User: The target is an ABM domain-containing protein: MAKTSVTYVVSFEIRPGQEARFRAALDPVLDAMRDEDSFVSSALGRDAANENRFLLHETWSDEDDVTNVQLKRPYRDAMNAALDEILARPREVTVWRPLRSDG

The starting nanobody, numbered sequentially along its chain, is: EVQLVESGGGLVQAGGSLRLSCAASGFTSSKYVTYWYRQAPGKEREWVAAILSNGDTYYADSVKGRFTISRDNSKNTVYLQMNSLKPEDTAVYYCNVVEFPNKKKVDNYWGQGTQVTVSS

The predicted pose of the binder on its target:
Amino acid sequence: MAKTSVTYVVSFEIRPGQEARFRAALDPVLDAMRDEDSFVSSALGRDAANENRFLLHETWSDEDDVTNVQLKRPYRDAMNAALDEILARPREVTVWRPLRSDG
Amino acid sequence: EVQLVESGGGLVQAGGSLRLSCAASGFTSSKYVTYWYRQAPGKEREWVAAILSNGDTYYADSVKGRFTISRDNSKNTVYLQMNSLKPEDTAVYYCNVVEFPNKKKVDNYWGQGTQVTVSS
Repeated sequence: MAKTSVTYVVSFEIRPGQEARFRAALDPVLDAMRDEDSFVSSALGRDAANENRFLLHETWSDEDDVTNVQLKRPYRDAMNAALDEILARPREVTVWRPLRSDG
Repeated sequence: EVQLVESGGGLVQAGGSLRLSCAASGFTSSKYVTYWYRQAPGKEREWVAAILSNGDTYYADSVKGRFTISRDNSKNTVYLQMNSLKPEDTAVYYCNVVEFPNKKKVDNYWGQGTQVTVSS
């Protein structure tokens, strides 16, 4: 069975003053993702030039698993509902093939 | 079945303190997050604070530095210590617990609320 690794780069822009709520909604999902068999890594950062922008870099070993299973995990539901109130605009997602990771 | 009981609300003068409790029973997992929300008359429900399963805490700007959320795992109870209370803190306070018993299931529980009234 061939699996395709994938990296998603997710950009968030939040409404001012919402960082604590954003983290409270997102971090439980990041914690749950670590236990998934296809999870490889994640990194969350705040834009150094814009305190209301965040970037999540996440890598998975099985793109089909993400599309068919991970995005439908019920532990994402509370976060997704909260983000509707927190985000200034819809999150942006770009899709990448991981080539090298050093850590 | 999971049940949540909030307590510790009441009437207090501005500048005073209260400690709210959210006692939970019936959990099947140690992986849960507790949120406090509040709702003042005529206003939308507002997120106040959170404590994650790893112990990380987060606070709304309006309460940061005055409120402290904490957990006692031996009693399955989360506390919200509210200091330097202001009349604008007057609201019904709700605890919300989200439990992750496994990857396929999430359970979301709400308490009935406890009234906090801060008089000037």

The effects we discuss, structures and outcomes alike, come from a structure prediction model rather than measurement, and real binding may differ.

What does N54Q do to the nanobody?

Advisor: It is expected to make little difference. Asn54 in CDR2 only grazes the target's Asp31, and the longer Gln grazes Arg34 as well without gaining a firm hold. Elsewhere, the binder's Lys103 stops packing against the target's Arg73. The starting design remains the template, the best so far and the base for new substitutions.

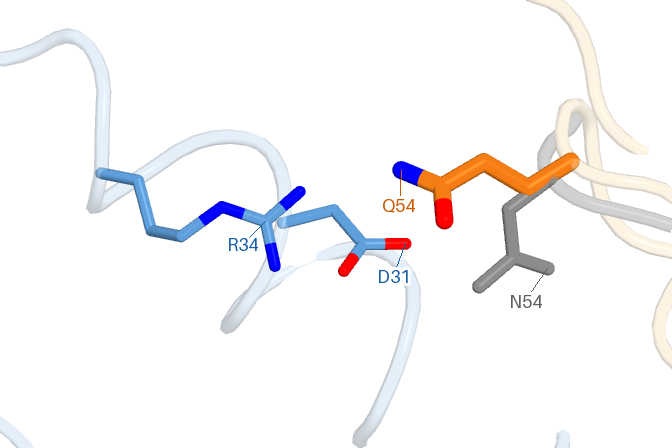
N54Q beside Asp31 and Arg34, with the old side chain in gray, the new one in orange and target residues in blue. Dashes in these pictures mark polar contacts in a single prediction; only those that persist from model to model count as bonds in the text.

User: What about F100P?

Advisor: This is expected to hurt badly. Phe100 in CDR3 rests against the target's Pro28 and Tyr75, and with Pro there the model cannot place the binder reliably. Losing the aromatic surface and constraining the backbone could both contribute. Phe100 stays.

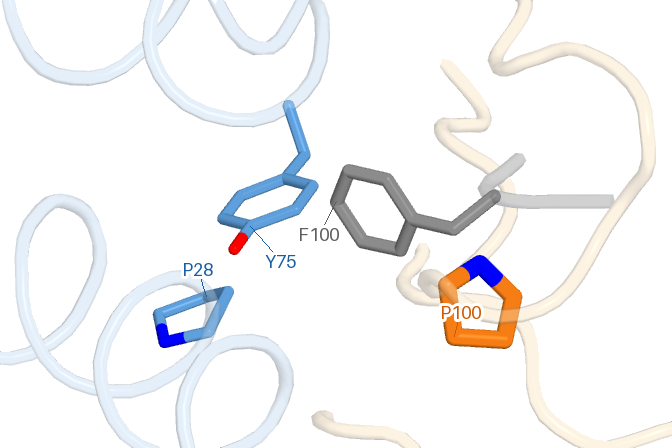
F100P with the target's Pro28 and Tyr75.

User: And K103Q, in the same loop?

Advisor: Binding is expected to stay about the same. Lys103 forms a salt bridge with the target's Glu36, hydrogen-bonds to the backbone of Asp35, and packs against Glu36 and Arg73. Gln gives up the polar interactions but keeps the packing and adds Tyr75, so a positive charge seems dispensable here. The template is unchanged.

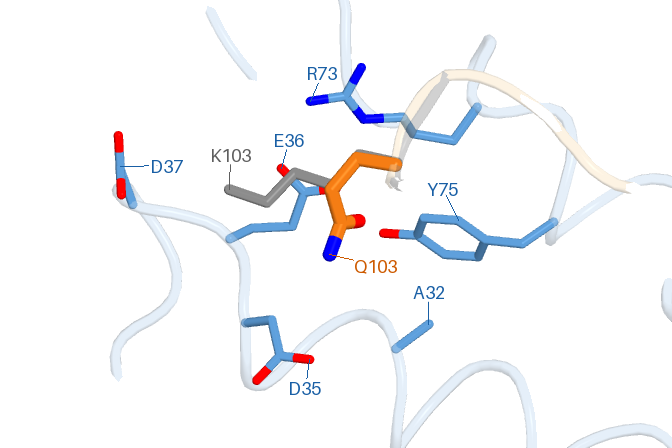
K103Q among target residues including Asp35, Glu36, Arg73 and Tyr75.

User: How does Y58M fare?

Advisor: The design is expected to be a weaker binder. Tyr58 in CDR2 lies along a target helix, covering Ala20, Arg23 and Ala24 and hydrogen-bonding to Asp27. Met retains only Arg23 and Ala24, and the binder's Leu52 and Asp56 also lose touch with Asp27. Tyr probably suits the site because it combines a broad ring with a hydroxyl, and it is kept.

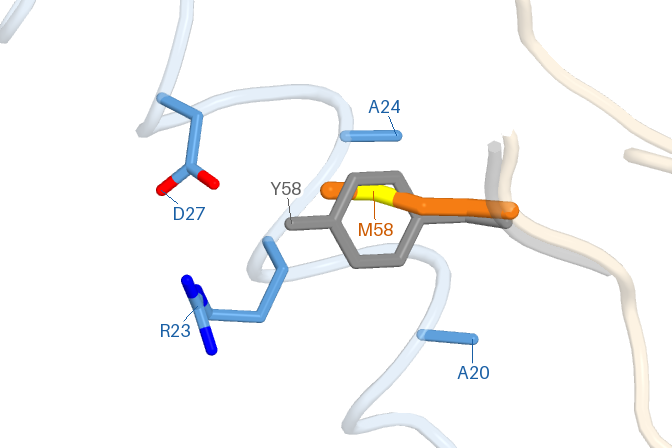
Y58M against the target's Ala20, Arg23, Ala24 and Asp27.

User: What happens with V98L?

Advisor: It is expected to help. Val98 in CDR3 has no lasting contact with the target, whereas the longer Leu just reaches the target's Ala78. That may begin to fill a nonpolar gap, though so light a touch explains the gain only in part. This design becomes the template.

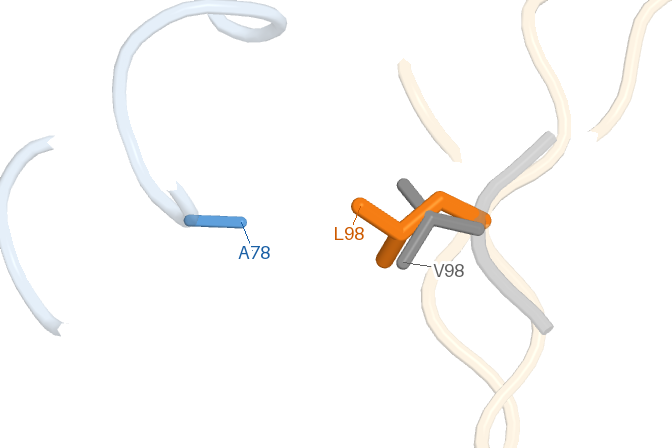
V98L near the target's Ala78.

User: What comes of V33I+Y58L+F100I?

Advisor: A much weaker binder is expected. In the template, Val33 in CDR1 sits against the target's Pro28, Tyr58 holds the helix around Ala24, and Phe100 rests on the target's Tyr75. With these substitutions, no reliable binding position emerges. Removing both aromatic rings is a plausible cause, but the effect of Ile33 cannot be separated out. None is carried forward.

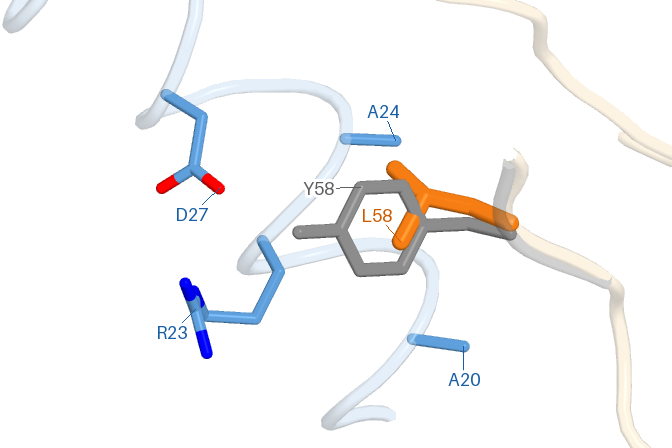
Y58L, with the variant laid onto the template's pose, by the target's Ala20, Arg23, Ala24 and Asp27.

User: And A50L+L52I+Y58V, all in CDR2?

Advisor: Together they are expected to hurt severely. Ala50 brushes the target's Ala24, Leu52 leans on Pro28, and Tyr58 supplies helix packing and the hydrogen bond to Asp27. The model finds no trustworthy arrangement for the variant. Val lacks the reach and hydroxyl of Tyr, and Leu50 might crowd the helix, but the blame cannot be divided. The template stands.

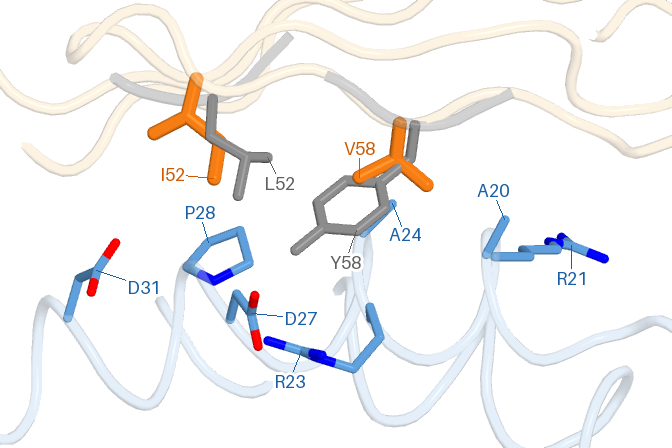
Y58V and L52I, with the variant laid onto the template's pose, near target residues including Ala24, Asp27 and Pro28.

User: What does F100L do?

Advisor: The result is expected to be a far weaker binder. Phe100 packs against the target's Tyr75, which Leu only skims. Since Pro also does poorly here, being nonpolar appears insufficient, and the size and flat face of the ring probably matter. Phe100 is retained.

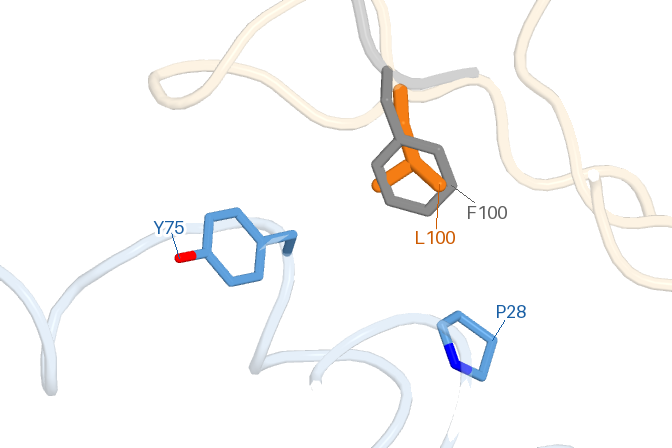
F100L with the target's Pro28 and Tyr75.

User: How about L52R?

Advisor: Expect it to hurt. Leu52 covers the target's Pro28, while Arg instead packs against Asp27 and forms a salt bridge with Asp31, close to the like-charged Arg34. The binder's Tyr58 also shifts its packing from Ala20 to Asp27. The new ion pair apparently fails to repay the lost nonpolar contact and possible repulsion, so Leu52 stays.

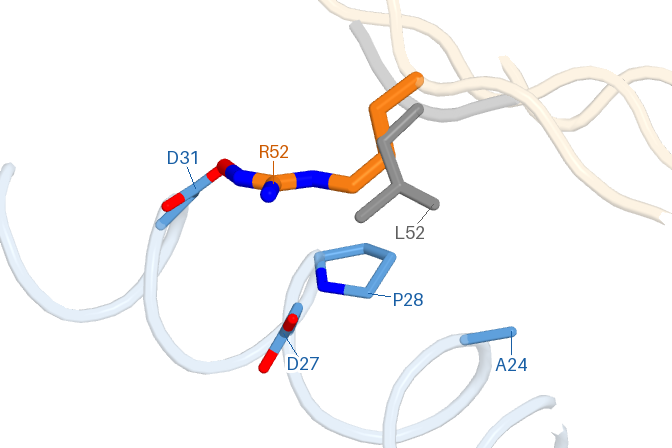
L52R by the target's Ala24, Asp27, Pro28 and Asp31.

User: What is the effect of K104E?

Advisor: This design is expected to be a stronger binder. Lys and Glu at this CDR3 position both make only glancing contact with the target's Arg73 and Pro74, and the binder's Lys103 loses a salt bridge it has in the template with the target's Asp37. The contacts do not explain the gain, although a negative charge may be more welcome near Arg73. Glu104 joins Leu98 in the template.

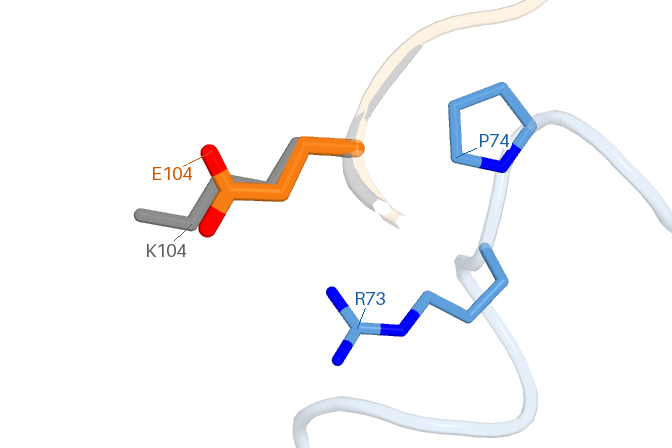
K104E near the target's Arg73 and Pro74.

User: What about Y35E+L98P+E104K?

Advisor: The combination is expected to hurt a great deal. Tyr35 in CDR1 packs against the target's Ala24 and hydrogen-bonds to its backbone, whereas Glu hardly reaches it. Pro98 brushes the target's Pro28 instead of Ala78, and Lys104 loses touch with Arg73.

The binder shifts, gaining contacts with the target's Arg23, Asp31 and Arg34, while its Trp47 leaves Arg21 and its Leu52 leaves Pro28. Two helpful substitutions are lost along with Tyr35, so no single cause stands out. The template is kept.

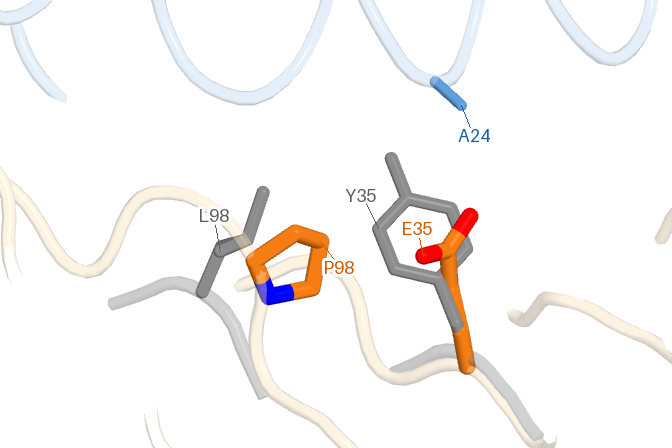
Y35E and L98P with the target's Ala24, the old binder laid onto the new pose.

User: And N102S?

Advisor: No real change in binding is expected. Neither Asn nor Ser at this CDR3 position keeps in contact with the target. The binder's Glu104 gains a salt bridge with the target's Arg73, but without evident benefit, so Asn102 remains.

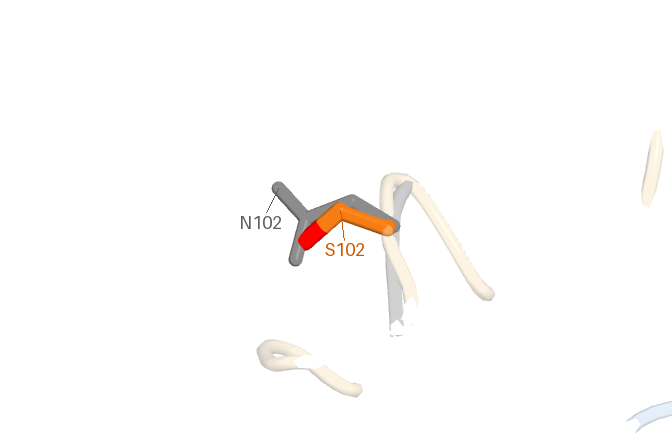
N102S, with no target residue close enough to be drawn.

User: How does P101I+K105Y+D107G turn out?

Advisor: It is expected to be a much weaker binder. Of these CDR3 residues, only Lys105 touches the target, lightly at Pro74, and none of the replacements makes a lasting contact. The binder shifts, and its Asp56 moves away from the target's Asp27. Direct contacts explain little, but the substitutions may reshape the loop that presents Phe100. The template does not change.

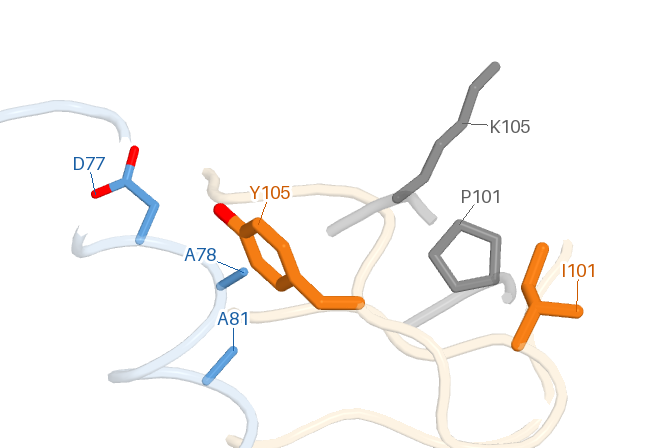
K105Y and P101I with the target's Asp77, Ala78 and Ala81, the old binder laid onto the new pose.

User: What does K105D do alone?

Advisor: It is expected to hurt. Lys105 brushes the target's Pro74, and the shorter, negative Asp loses that contact. So small a loss is hardly a full explanation, but it shows that added negative charge is not favored throughout CDR3. Lys105 stays.

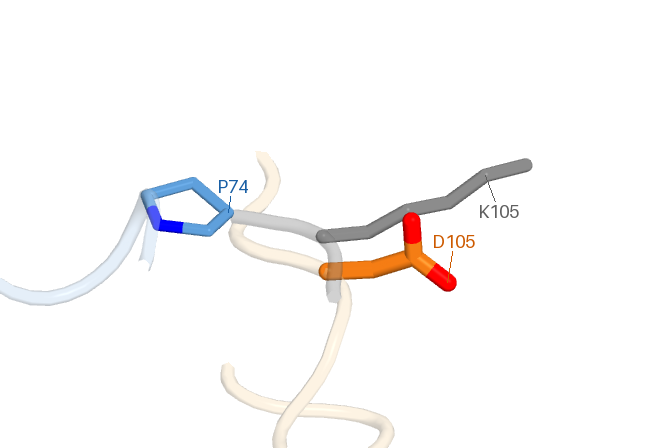
K105D near the target's Pro74.

User: What about S53A+P101I+N108E?

Advisor: A stronger binder is expected. Position 53 in CDR2 and positions 101 and 108 in CDR3 have no persistent target contact before or after. Elsewhere, Leu98 now packs properly against the target's Ala78 and Glu104 forms a salt bridge with Arg73, while Val106 lets go of Pro74. The effect is probably indirect, perhaps through loop shape, and no one substitution can take the credit. All three enter the template.

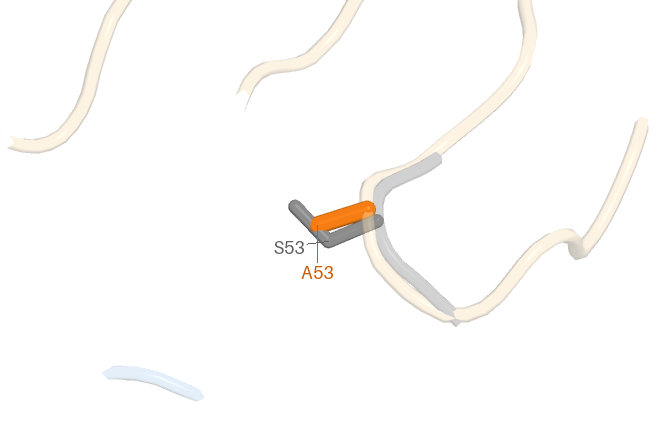
S53A, with no target residue close enough to be drawn.

User: And Y58V+K103V+E104D?

Advisor: These are expected to hurt heavily. Val58 keeps only the target's Ala20, losing Arg23, Ala24 and the hydrogen bond to Asp27. Val103 still packs against the target's Arg73, without the like charge of Lys, and adds Glu36. Asp104 preserves the salt bridge with Arg73. Losing Tyr58 is the likeliest cause, in line with Y58M, though it is not isolated here. The template stays as it is.

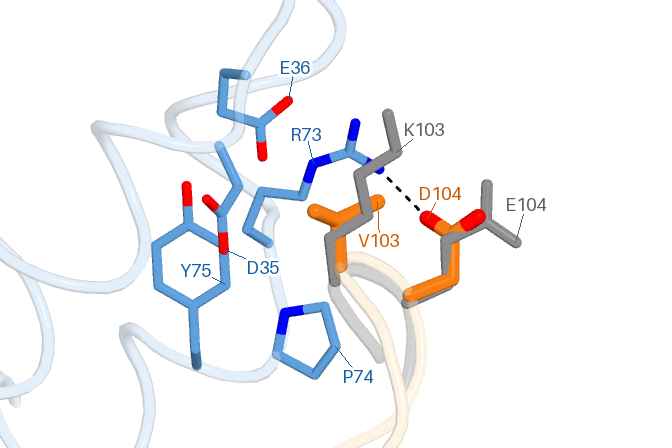
K103V and E104D among the target's Asp35, Glu36, Arg73, Pro74 and Tyr75.

User: Which design is best overall?

Advisor: The one carrying S53A+V98L+P101I+K104E+N108E is expected to be a far stronger binder than the start, and its interface is predicted with confidence.

Its sequence is: EVQLVESGGGLVQAGGSLRLSCAASGFTSSKYVTYWYRQAPGKEREWVAAILANGDTYYADSVKGRFTISRDNSKNTVYLQMNSLKPEDTAVYYCNVLEFINKEKVDEYWGQGTQVTVSS

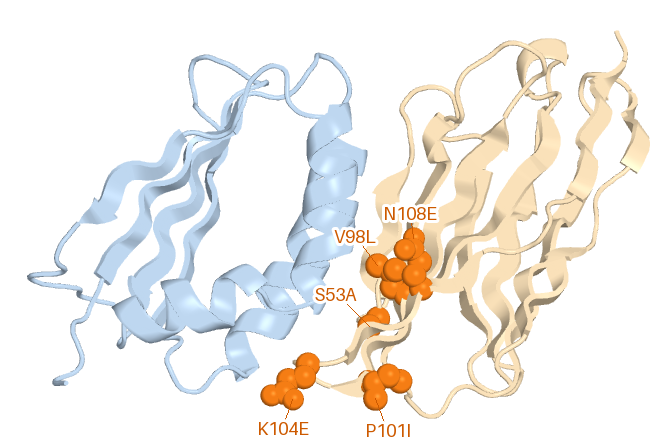
The whole final complex, with the target in pale blue, the binder in pale orange and side chains that differ from the start as orange spheres.

User: So what does this target want from a binder?

Advisor: The predictions favor aromatic and nonpolar side chains against two helical patches. On the target's stretch from Ala20 to Pro28, the binder's Tyr58 provides packing and a hydrogen bond to Asp27, and Leu52 covers Pro28. Val33, Tyr35 and framework Trp47 also pack there, and Lys31 pairs with the target's Asp35 farther along, although none of these four is varied alone.

On the other patch, the predictions favor the ring of Phe100 against the target's Tyr75, with Val106 alongside, and the reach of Leu98 toward Ala78. Near the target's Arg73, they prefer Glu to Lys at binder position 104, while positions 54, 102 and 103 tolerate the neutral polar replacements tried.

They argue against replacing Tyr58 or Phe100 with nonaromatic side chains, trading Leu52 for Arg, or putting Asp at 105. An extra salt bridge does not guarantee better predicted binding, and loop residues that never touch the target can still matter.